Nanobody side chains on an aromatic patch bordered by acids

The site on this bacterial four-helix bundle protein combines two kinds of chemistry. Its helices expose aromatic and aliphatic side chains right beside a run of glutamates and an aspartate, so a binder has to cover a greasy patch while accommodating charges that are costly to take out of water. The binder here is a nanobody. All the structures and binding outcomes are computed predictions, and none comes from an experiment.

Target sequence: MNKEDLKRRTKDYALRLIKLVGSLPKTQEGRIVGDQLLRSGTSTAANYRAACRARSKAEFIAKLGTVIEESDESLFWLEIIIESGIMKKELVESLLKETNEIISIMVTTRKSTINNK

Starting nanobody: EVQLLESGGGEVQPGGSLRLSCAASGFTSDPYVMSWYRQAPGKQREWVSVIFRSGRIYYAESVKGRFTISRDNAKNTLYLQMSSLRAEDTAVYYCVRWNRRETGSGYVTPPYWGQGTLVTVKP

Co-folded model of the target and the binder:
Amino acid sequence: MNKEDLKRRTKDYALRLIKLVGSLPKTQEGRIVGDQLLRSGTSTAANYRAACRARSKAEFIAKLGTVIEESDESLFWLEIIIESGIMKKELVESLLKETNEIISIMVTTRKSTINNK
Amino acid sequence: EVQLLESGGGEVQPGGSLRLSCAASGFTSDPYVMSWYRQAPGKQREWVSVIFRSGRIYYAESVKGRFTISRDNAKNTLYLQMSSLRAEDTAVYYCVRWNRRETGSGYVTPPYWGQGTLVTVKP
């Protein structure tokens, strides 16, 4: 998967998270978890786009580290949604799976970049 | 084998303070997430606080301003400083830890849970 494909995929991921957050219950818990998930999920996409504009290998590696951290936080908030019963697991599962795949790709990309350049 | 052992629970008057500890042992890597959950009698478990590997910290609204999460990586210990305790804080408090898989790609392993420590705040 090249950089352009991954930019599109992370953007689409952020758009899917926006839709999920809009479907959360209008409760204090829903708002708190939703706000955090929206921040971390959109930050994942924004930081990957920034990584693609990195001016050095070191900057790219650092930006990917940030992408990994933000997507890790998104994963946690999705797990909170399931465990707390805020939303049915079936409605969240596809985004949970996509979050794990994005994390895996970013970890592998960062590791490969460290080792090959 | 991995273990999470909570301590520091007990009985306290309203307005009082307690400090919970969670000692981790047997883990081969640093956690990516450490968290406190609690379960009051007859209620579902609820999230209390979280600290990420980045150092970013969040609190449930019900405890914000009263509870402080922290960690000591050298001692492999997570803390929850609780102050201004209320009767509704009465619960079993659990330490929860998420690690990455050892193989280097992607998935967060299922979380590890401690056995819990009881906090009782008298009405």

Numbering is sequential along each chain, with no antibody scheme applied. In the starting model, the nanobody's Val33, Trp47, Val50, Phe52 and Trp98 gather around target Phe76, while its Arg56 and Arg100 reach nearby acids. Each mutant is made from the reference, meaning the best design so far, and compared with it.

The first mutant is S54R+R100K. Ser54 in CDR2 only grazes target Glu69 and Glu73, and Arg100 in CDR3 forms a salt bridge with target Asp72. Predicted affinity decreases. The mutant cannot be placed reliably on the target, so neither mutation can be singled out.

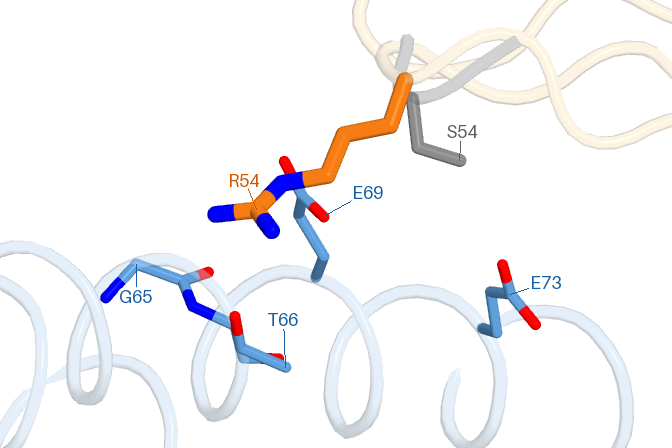
S54R laid onto the earlier pose near target Glu69 and Glu73, with the old side chain gray, the new one orange and target residues blue. Each close-up shows one of several predicted models, with close polar atoms joined by dashes; the discussion ignores those that don't recur across predictions.

R56W+W98Y changes two loops. Arg56 in CDR2 pairs with target Glu70 and Glu73 while lying against the like-charged Arg39, and Trp98 in CDR3 rests on target Phe76. This mutant is predicted to bind more weakly. It has no dependable pose, so the removal of the salt bridges is only a possible cause.

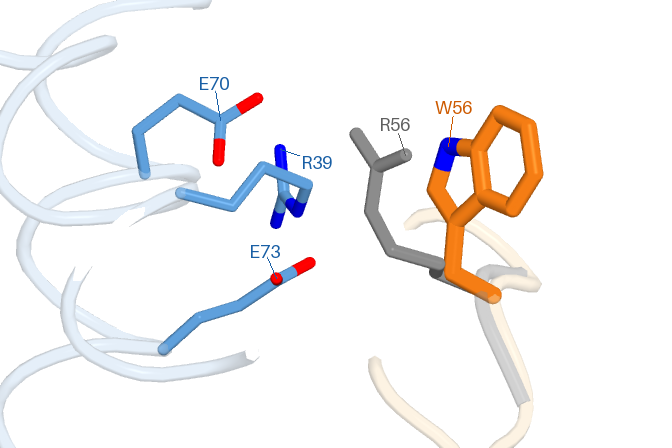
R56W laid onto the earlier pose beside target Arg39, Glu70 and Glu73.

F52Y adds a hydroxyl to the CDR2 ring that sits against target Glu73 and Phe76. The modelled interaction gets weaker. No trustworthy placement emerges, though the hydroxyl may lack room or a polar partner there.

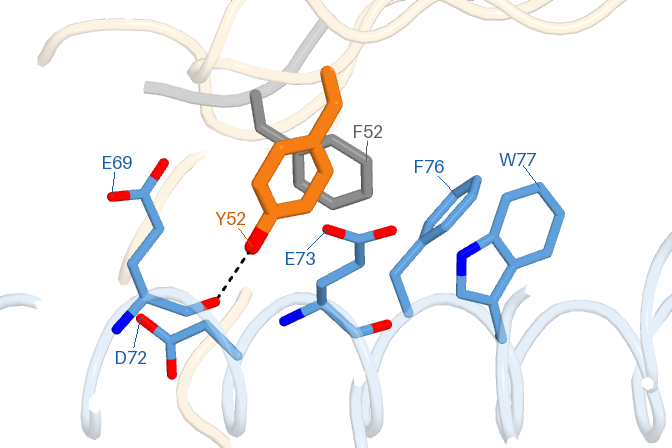
F52Y with target Asp72, Glu73, Phe76 and Trp77.

W98Y on its own replaces the indole on target Phe76 with a smaller phenol. Predicted affinity increases, and this mutant becomes the reference. Tyr98 touches the same phenylalanine, perhaps with an easier fit. The result also points to R56W as the liability in the earlier pair.

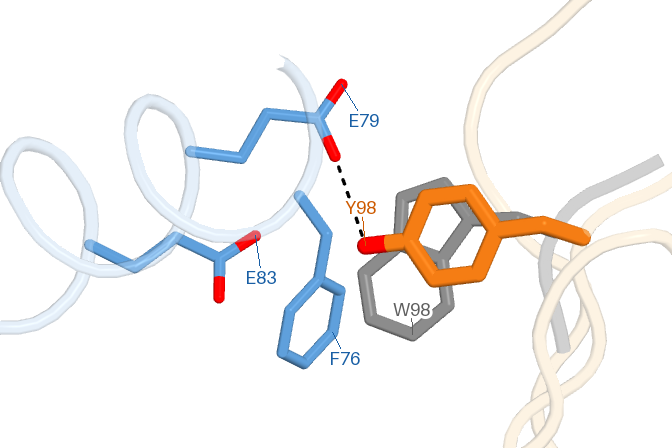
W98Y with target Phe76, Glu79 and Glu83.

V33M lengthens a CDR1 side chain that also touches target Phe76. The mutant is predicted to bind much more tightly, and Met33 joins Tyr98 in the reference. The methionine spans target Phe76 and Asp72, probably filling space that valine cannot reach. The pose shifts too: nanobody Tyr37, Arg100 and Val108 gain packing against target Glu83, Asp72 and Ile103, respectively, while Val50 leaves target Trp77 and Tyr58 loses a hydrogen bond to target Arg39.

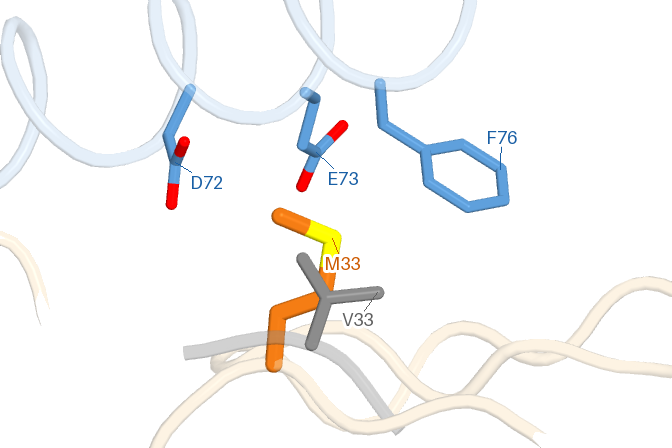
V33M with target Asp72, Glu73 and Phe76.

R100K, now alone, keeps the positive charge of a CDR3 residue that pairs with target Asp72 and leans on target Ile103. Predicted affinity is far lower, and the model settles on no reliable arrangement. Charge alone seems insufficient, possibly because lysine lacks arginine's reach and its flat, hydrogen-bonding guanidinium group.

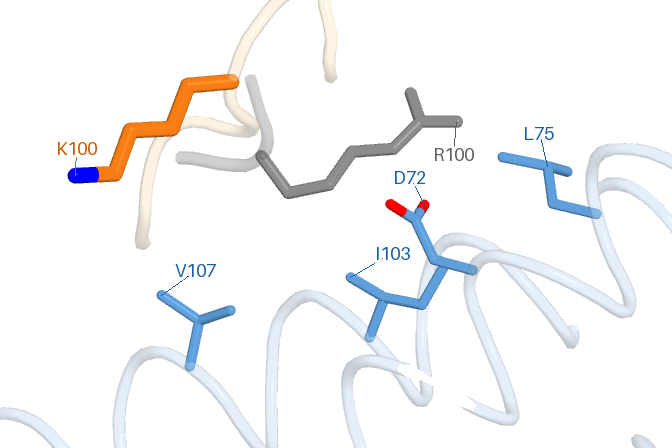
R100K with target Asp72, Leu75, Ile103 and Val107.

Y98W puts tryptophan back where the tyrosine meets target Phe76, this time with nanobody Met33 present. The modelled interaction gets much weaker. Trp98 still touches Phe76, but nanobody Val108 comes away from target Ile103 and Ser104. In this background the larger ring may disturb how the rest of CDR3 lies.

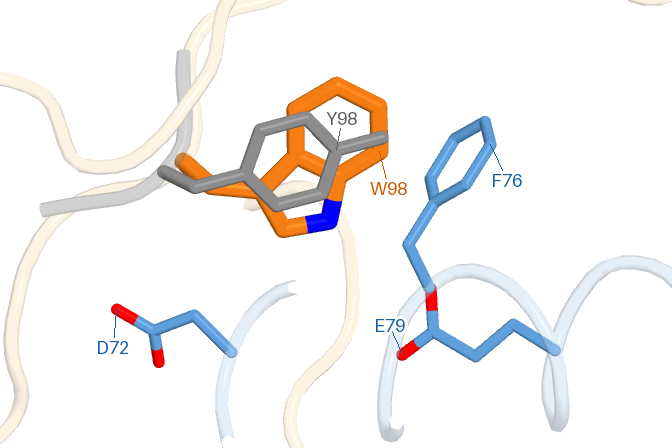
Y98W with target Asp72, Phe76 and Glu79.

F52L substitutes a branched aliphatic group for the CDR2 ring, which by now contacts target Glu73, Phe76 and Trp77. Predicted affinity decreases sharply. Leu52 reaches only Glu73, and nanobody Tyr107 loses touch with target Asn100. The likely cost is the missing packing against the two target aromatics.

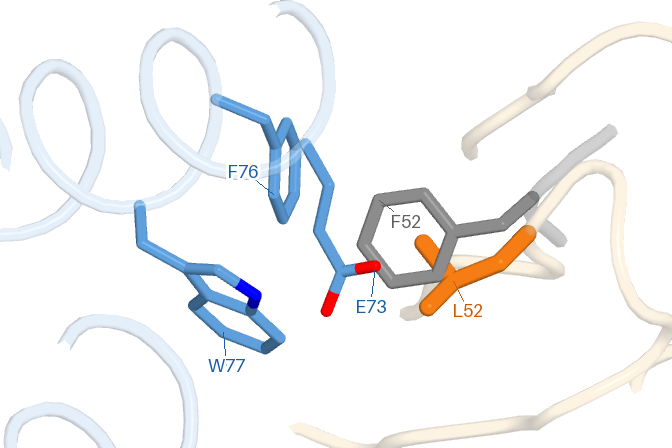
F52L with target Glu73, Phe76 and Trp77.

Farther along CDR3, V108M alters a residue that lies against target Ile103 and Ser104 and makes a backbone hydrogen bond to target Asn100. This mutant is predicted to bind far more weakly. Met108 contacts target Asp72 and Leu75 instead, suggesting that the longer side chain draws this part of the loop off its former seat.

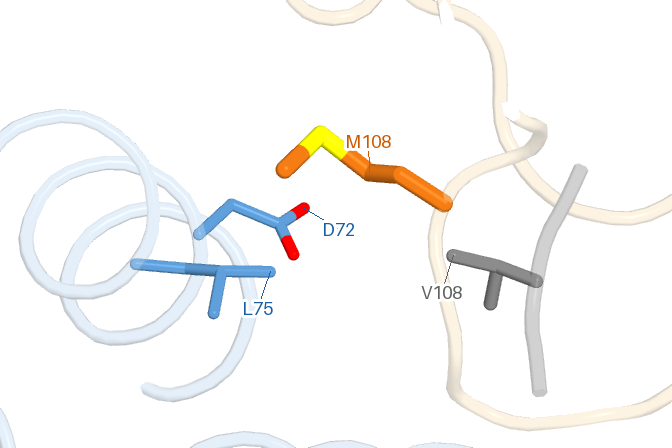
V108M near target Asp72 and Leu75, with the old binder laid onto the new pose.

R53T shortens and neutralizes a CDR2 residue resting against target Glu69. There is a large decrease in predicted affinity. Thr53 finds no lasting contact and the pose shifts, taking nanobody Met33 and Arg100 out of their packing with target Asp72, and Phe52 away from target Trp77. Arg53 may therefore help hold the orientation on which the central contacts depend.

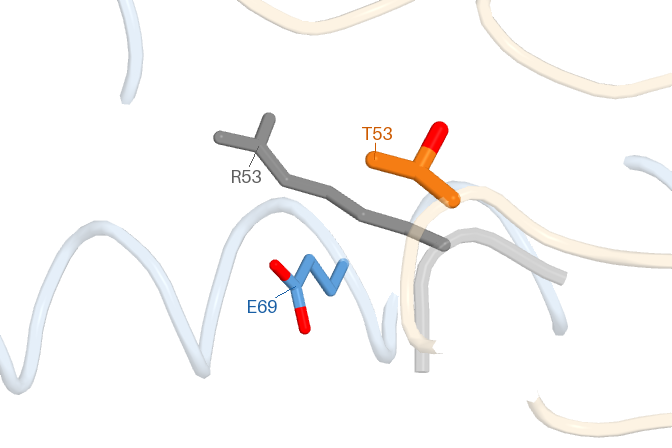
R53T with target Glu69.

Y32T+P111R changes a CDR1 residue and a CDR3 residue, neither of which touches the target consistently in the reference. Predicted affinity is much higher, and both mutations are carried forward. Thr32 sits against target Asp72, and Arg111 forms a salt bridge with target Glu83. Nanobody Ser54 gains a hydrogen bond to target Glu73, Glu61 meets target Gln28, and Arg100 trades its packing against target Asp72 for Val107 while keeping the salt bridge. Nanobody Tyr107 and Val108 give up contacts with target Asn100 and Ile103. Either mutation, or both, could account for the gain.

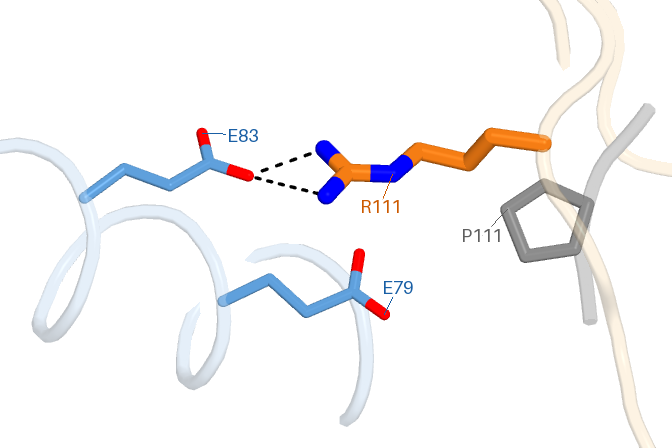
P111R with target Glu79 and Glu83.

Y98W is made in this new background, where the tyrosine still lies on target Phe76. Predicted affinity is essentially unchanged, so the reference keeps Tyr98. The tryptophan holds the Phe76 contact and adds a hydrogen bond to target Glu79, while nanobody Tyr107 picks up target Thr108. These additions may offset the cost of its bulk, and the preference between the two rings evidently depends on their surroundings.

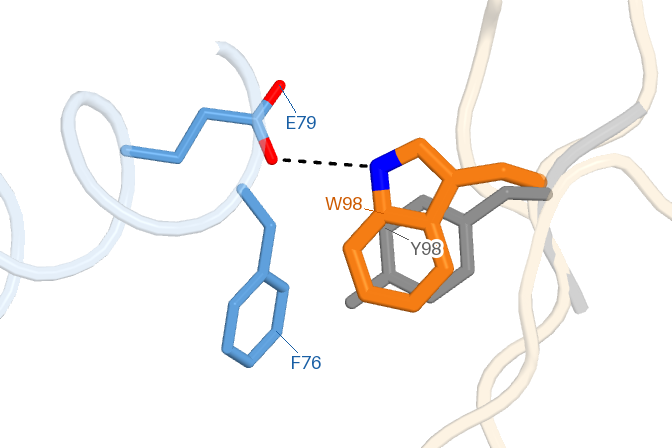
Y98W with target Phe76 and Glu79.

Y58M replaces a CDR2 tyrosine that hydrogen-bonds to target Gln36 and lies against both it and Trp77. The modelled interaction becomes far weaker. The nanobody adopts a different pose, with Met58 against the target's Glu29, Val33 and Ile80. The ring and its hydroxyl probably help locate the nanobody on the helices.

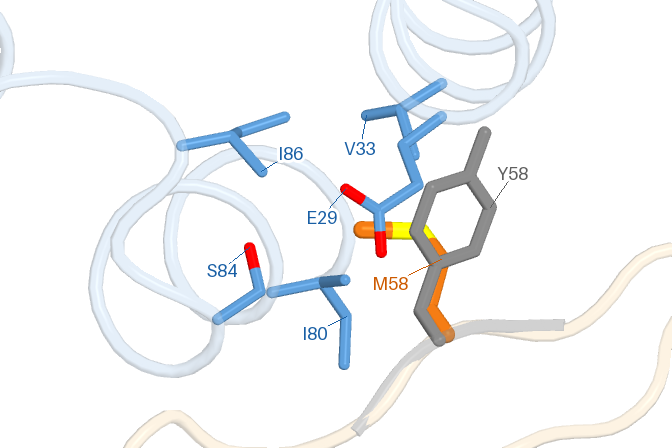
Y58M near target Glu29, Val33 and Ile80, with the old binder laid onto the new pose.

R100G removes the CDR3 side chain that pairs with target Asp72 and touches target Val107. The mutant is predicted to bind much more weakly. Gly100 makes no stable contact, and nanobody Thr32, Ser54 and Glu102 lose their links to target Asp72, Glu73 and Lys111, respectively. New hydrogen bonds from nanobody Glu61 and Arg101 do not compensate. Together with the lysine result, this argues for arginine specifically, although glycine may also loosen the loop.

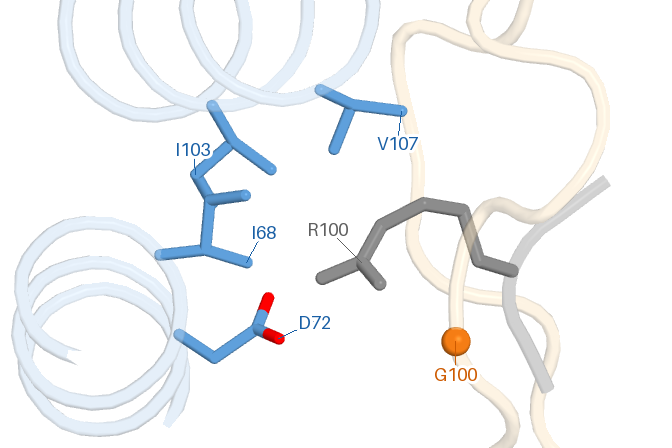
R100G with target Ile68, Asp72, Ile103 and Val107.

Y58I puts a branched hydrophobe in place of the tyrosine on target Gln36 and Trp77. Predicted affinity decreases greatly. The pose is again different, and Ile58 touches only target Glu29. As with methionine, hydrophobicity seems a poor substitute for an aromatic ring that can also hydrogen-bond.

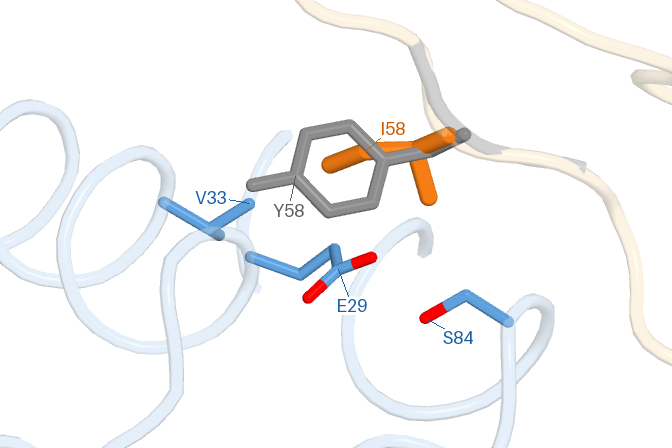
Y58I near target Glu29, Val33 and Ser84, with the old binder laid onto the new pose.

R111S exchanges the CDR3 arginine paired with target Glu83 for a small polar residue. The modelled interaction is about as strong as before, and Arg111 stays in the reference. Ser111 has no persistent partner, while nanobody Val50 regains target Trp77. The salt bridge thus looks dispensable, and the gain from Y32T+P111R may owe more to Thr32 or to removing the proline.

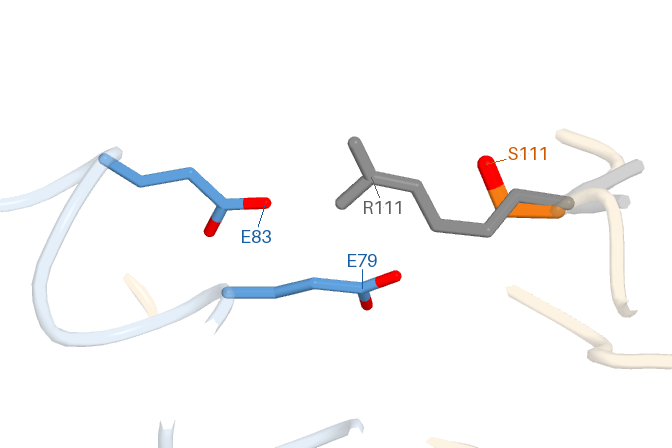
R111S with target Glu79 and Glu83.

F52V+Y98I makes two nanobody rings aliphatic: Phe52, which contacts target Glu73, Phe76 and Trp77, and Tyr98, which contacts Phe76. Predicted affinity is much lower. Val52 keeps only Glu73, while Ile98 still reaches Phe76. The pose shifts, and although nanobody Arg100 gains a salt bridge with target Glu69, its Thr32, Tyr37 and Ser54 all lose contacts. The pattern at position 52 resembles F52L, but the two mutations' shares cannot be separated.

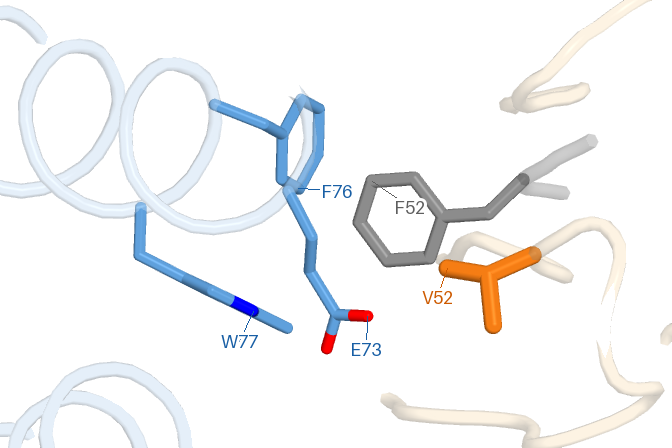
F52V with target Glu73, Phe76 and Trp77.

The best design of the series carries Y32T+V33M+W98Y+P111R. It is predicted to bind much more tightly than the starting nanobody, and its interface is modelled with confidence.

Final sequence: EVQLLESGGGEVQPGGSLRLSCAASGFTSDPTMMSWYRQAPGKQREWVSVIFRSGRIYYAESVKGRFTISRDNAKNTLYLQMSSLRAEDTAVYYCVRYNRRETGSGYVTPRYWGQGTLVTVKP

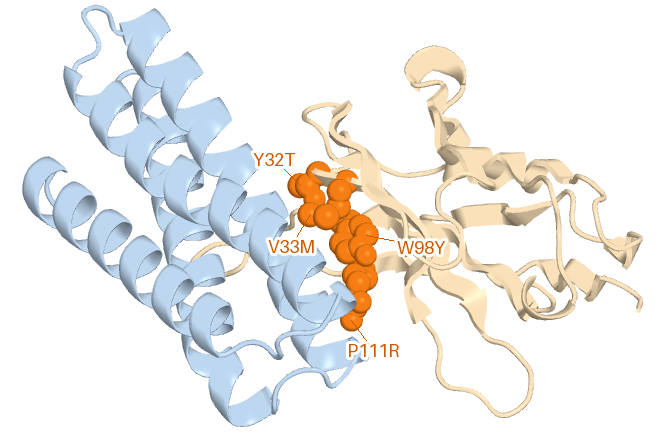
The final complex, with the target pale blue, the nanobody pale orange and the side chains that differ from the start as orange spheres.

For this target, the predictions favor a closely fitted hydrophobic cover over Phe76 and Trp77. On the nanobody, that means phenylalanine at 52, methionine over valine at 33, and tyrosine at 58, where it also hydrogen-bonds to target Gln36. Tyrosine is the safer ring at 98, since tryptophan matches it only in the background containing Thr32 and Arg111. Nanobody Trp47 and Val50 complete the cover, though neither is varied here.

Along the target's acidic stretch of Glu69, Asp72 and Glu73, the predictions favor arginine at nanobody positions 100 and 53, and probably at 56. They also favor Thr32 together with a replacement for Pro111, where serine serves about as well as arginine. The changes to avoid in the nanobody are aliphatic residues at 52 or 58, an added hydroxyl at 52, methionine in place of the compact Val108, and the loss of Arg100, even to a lysine of the same charge.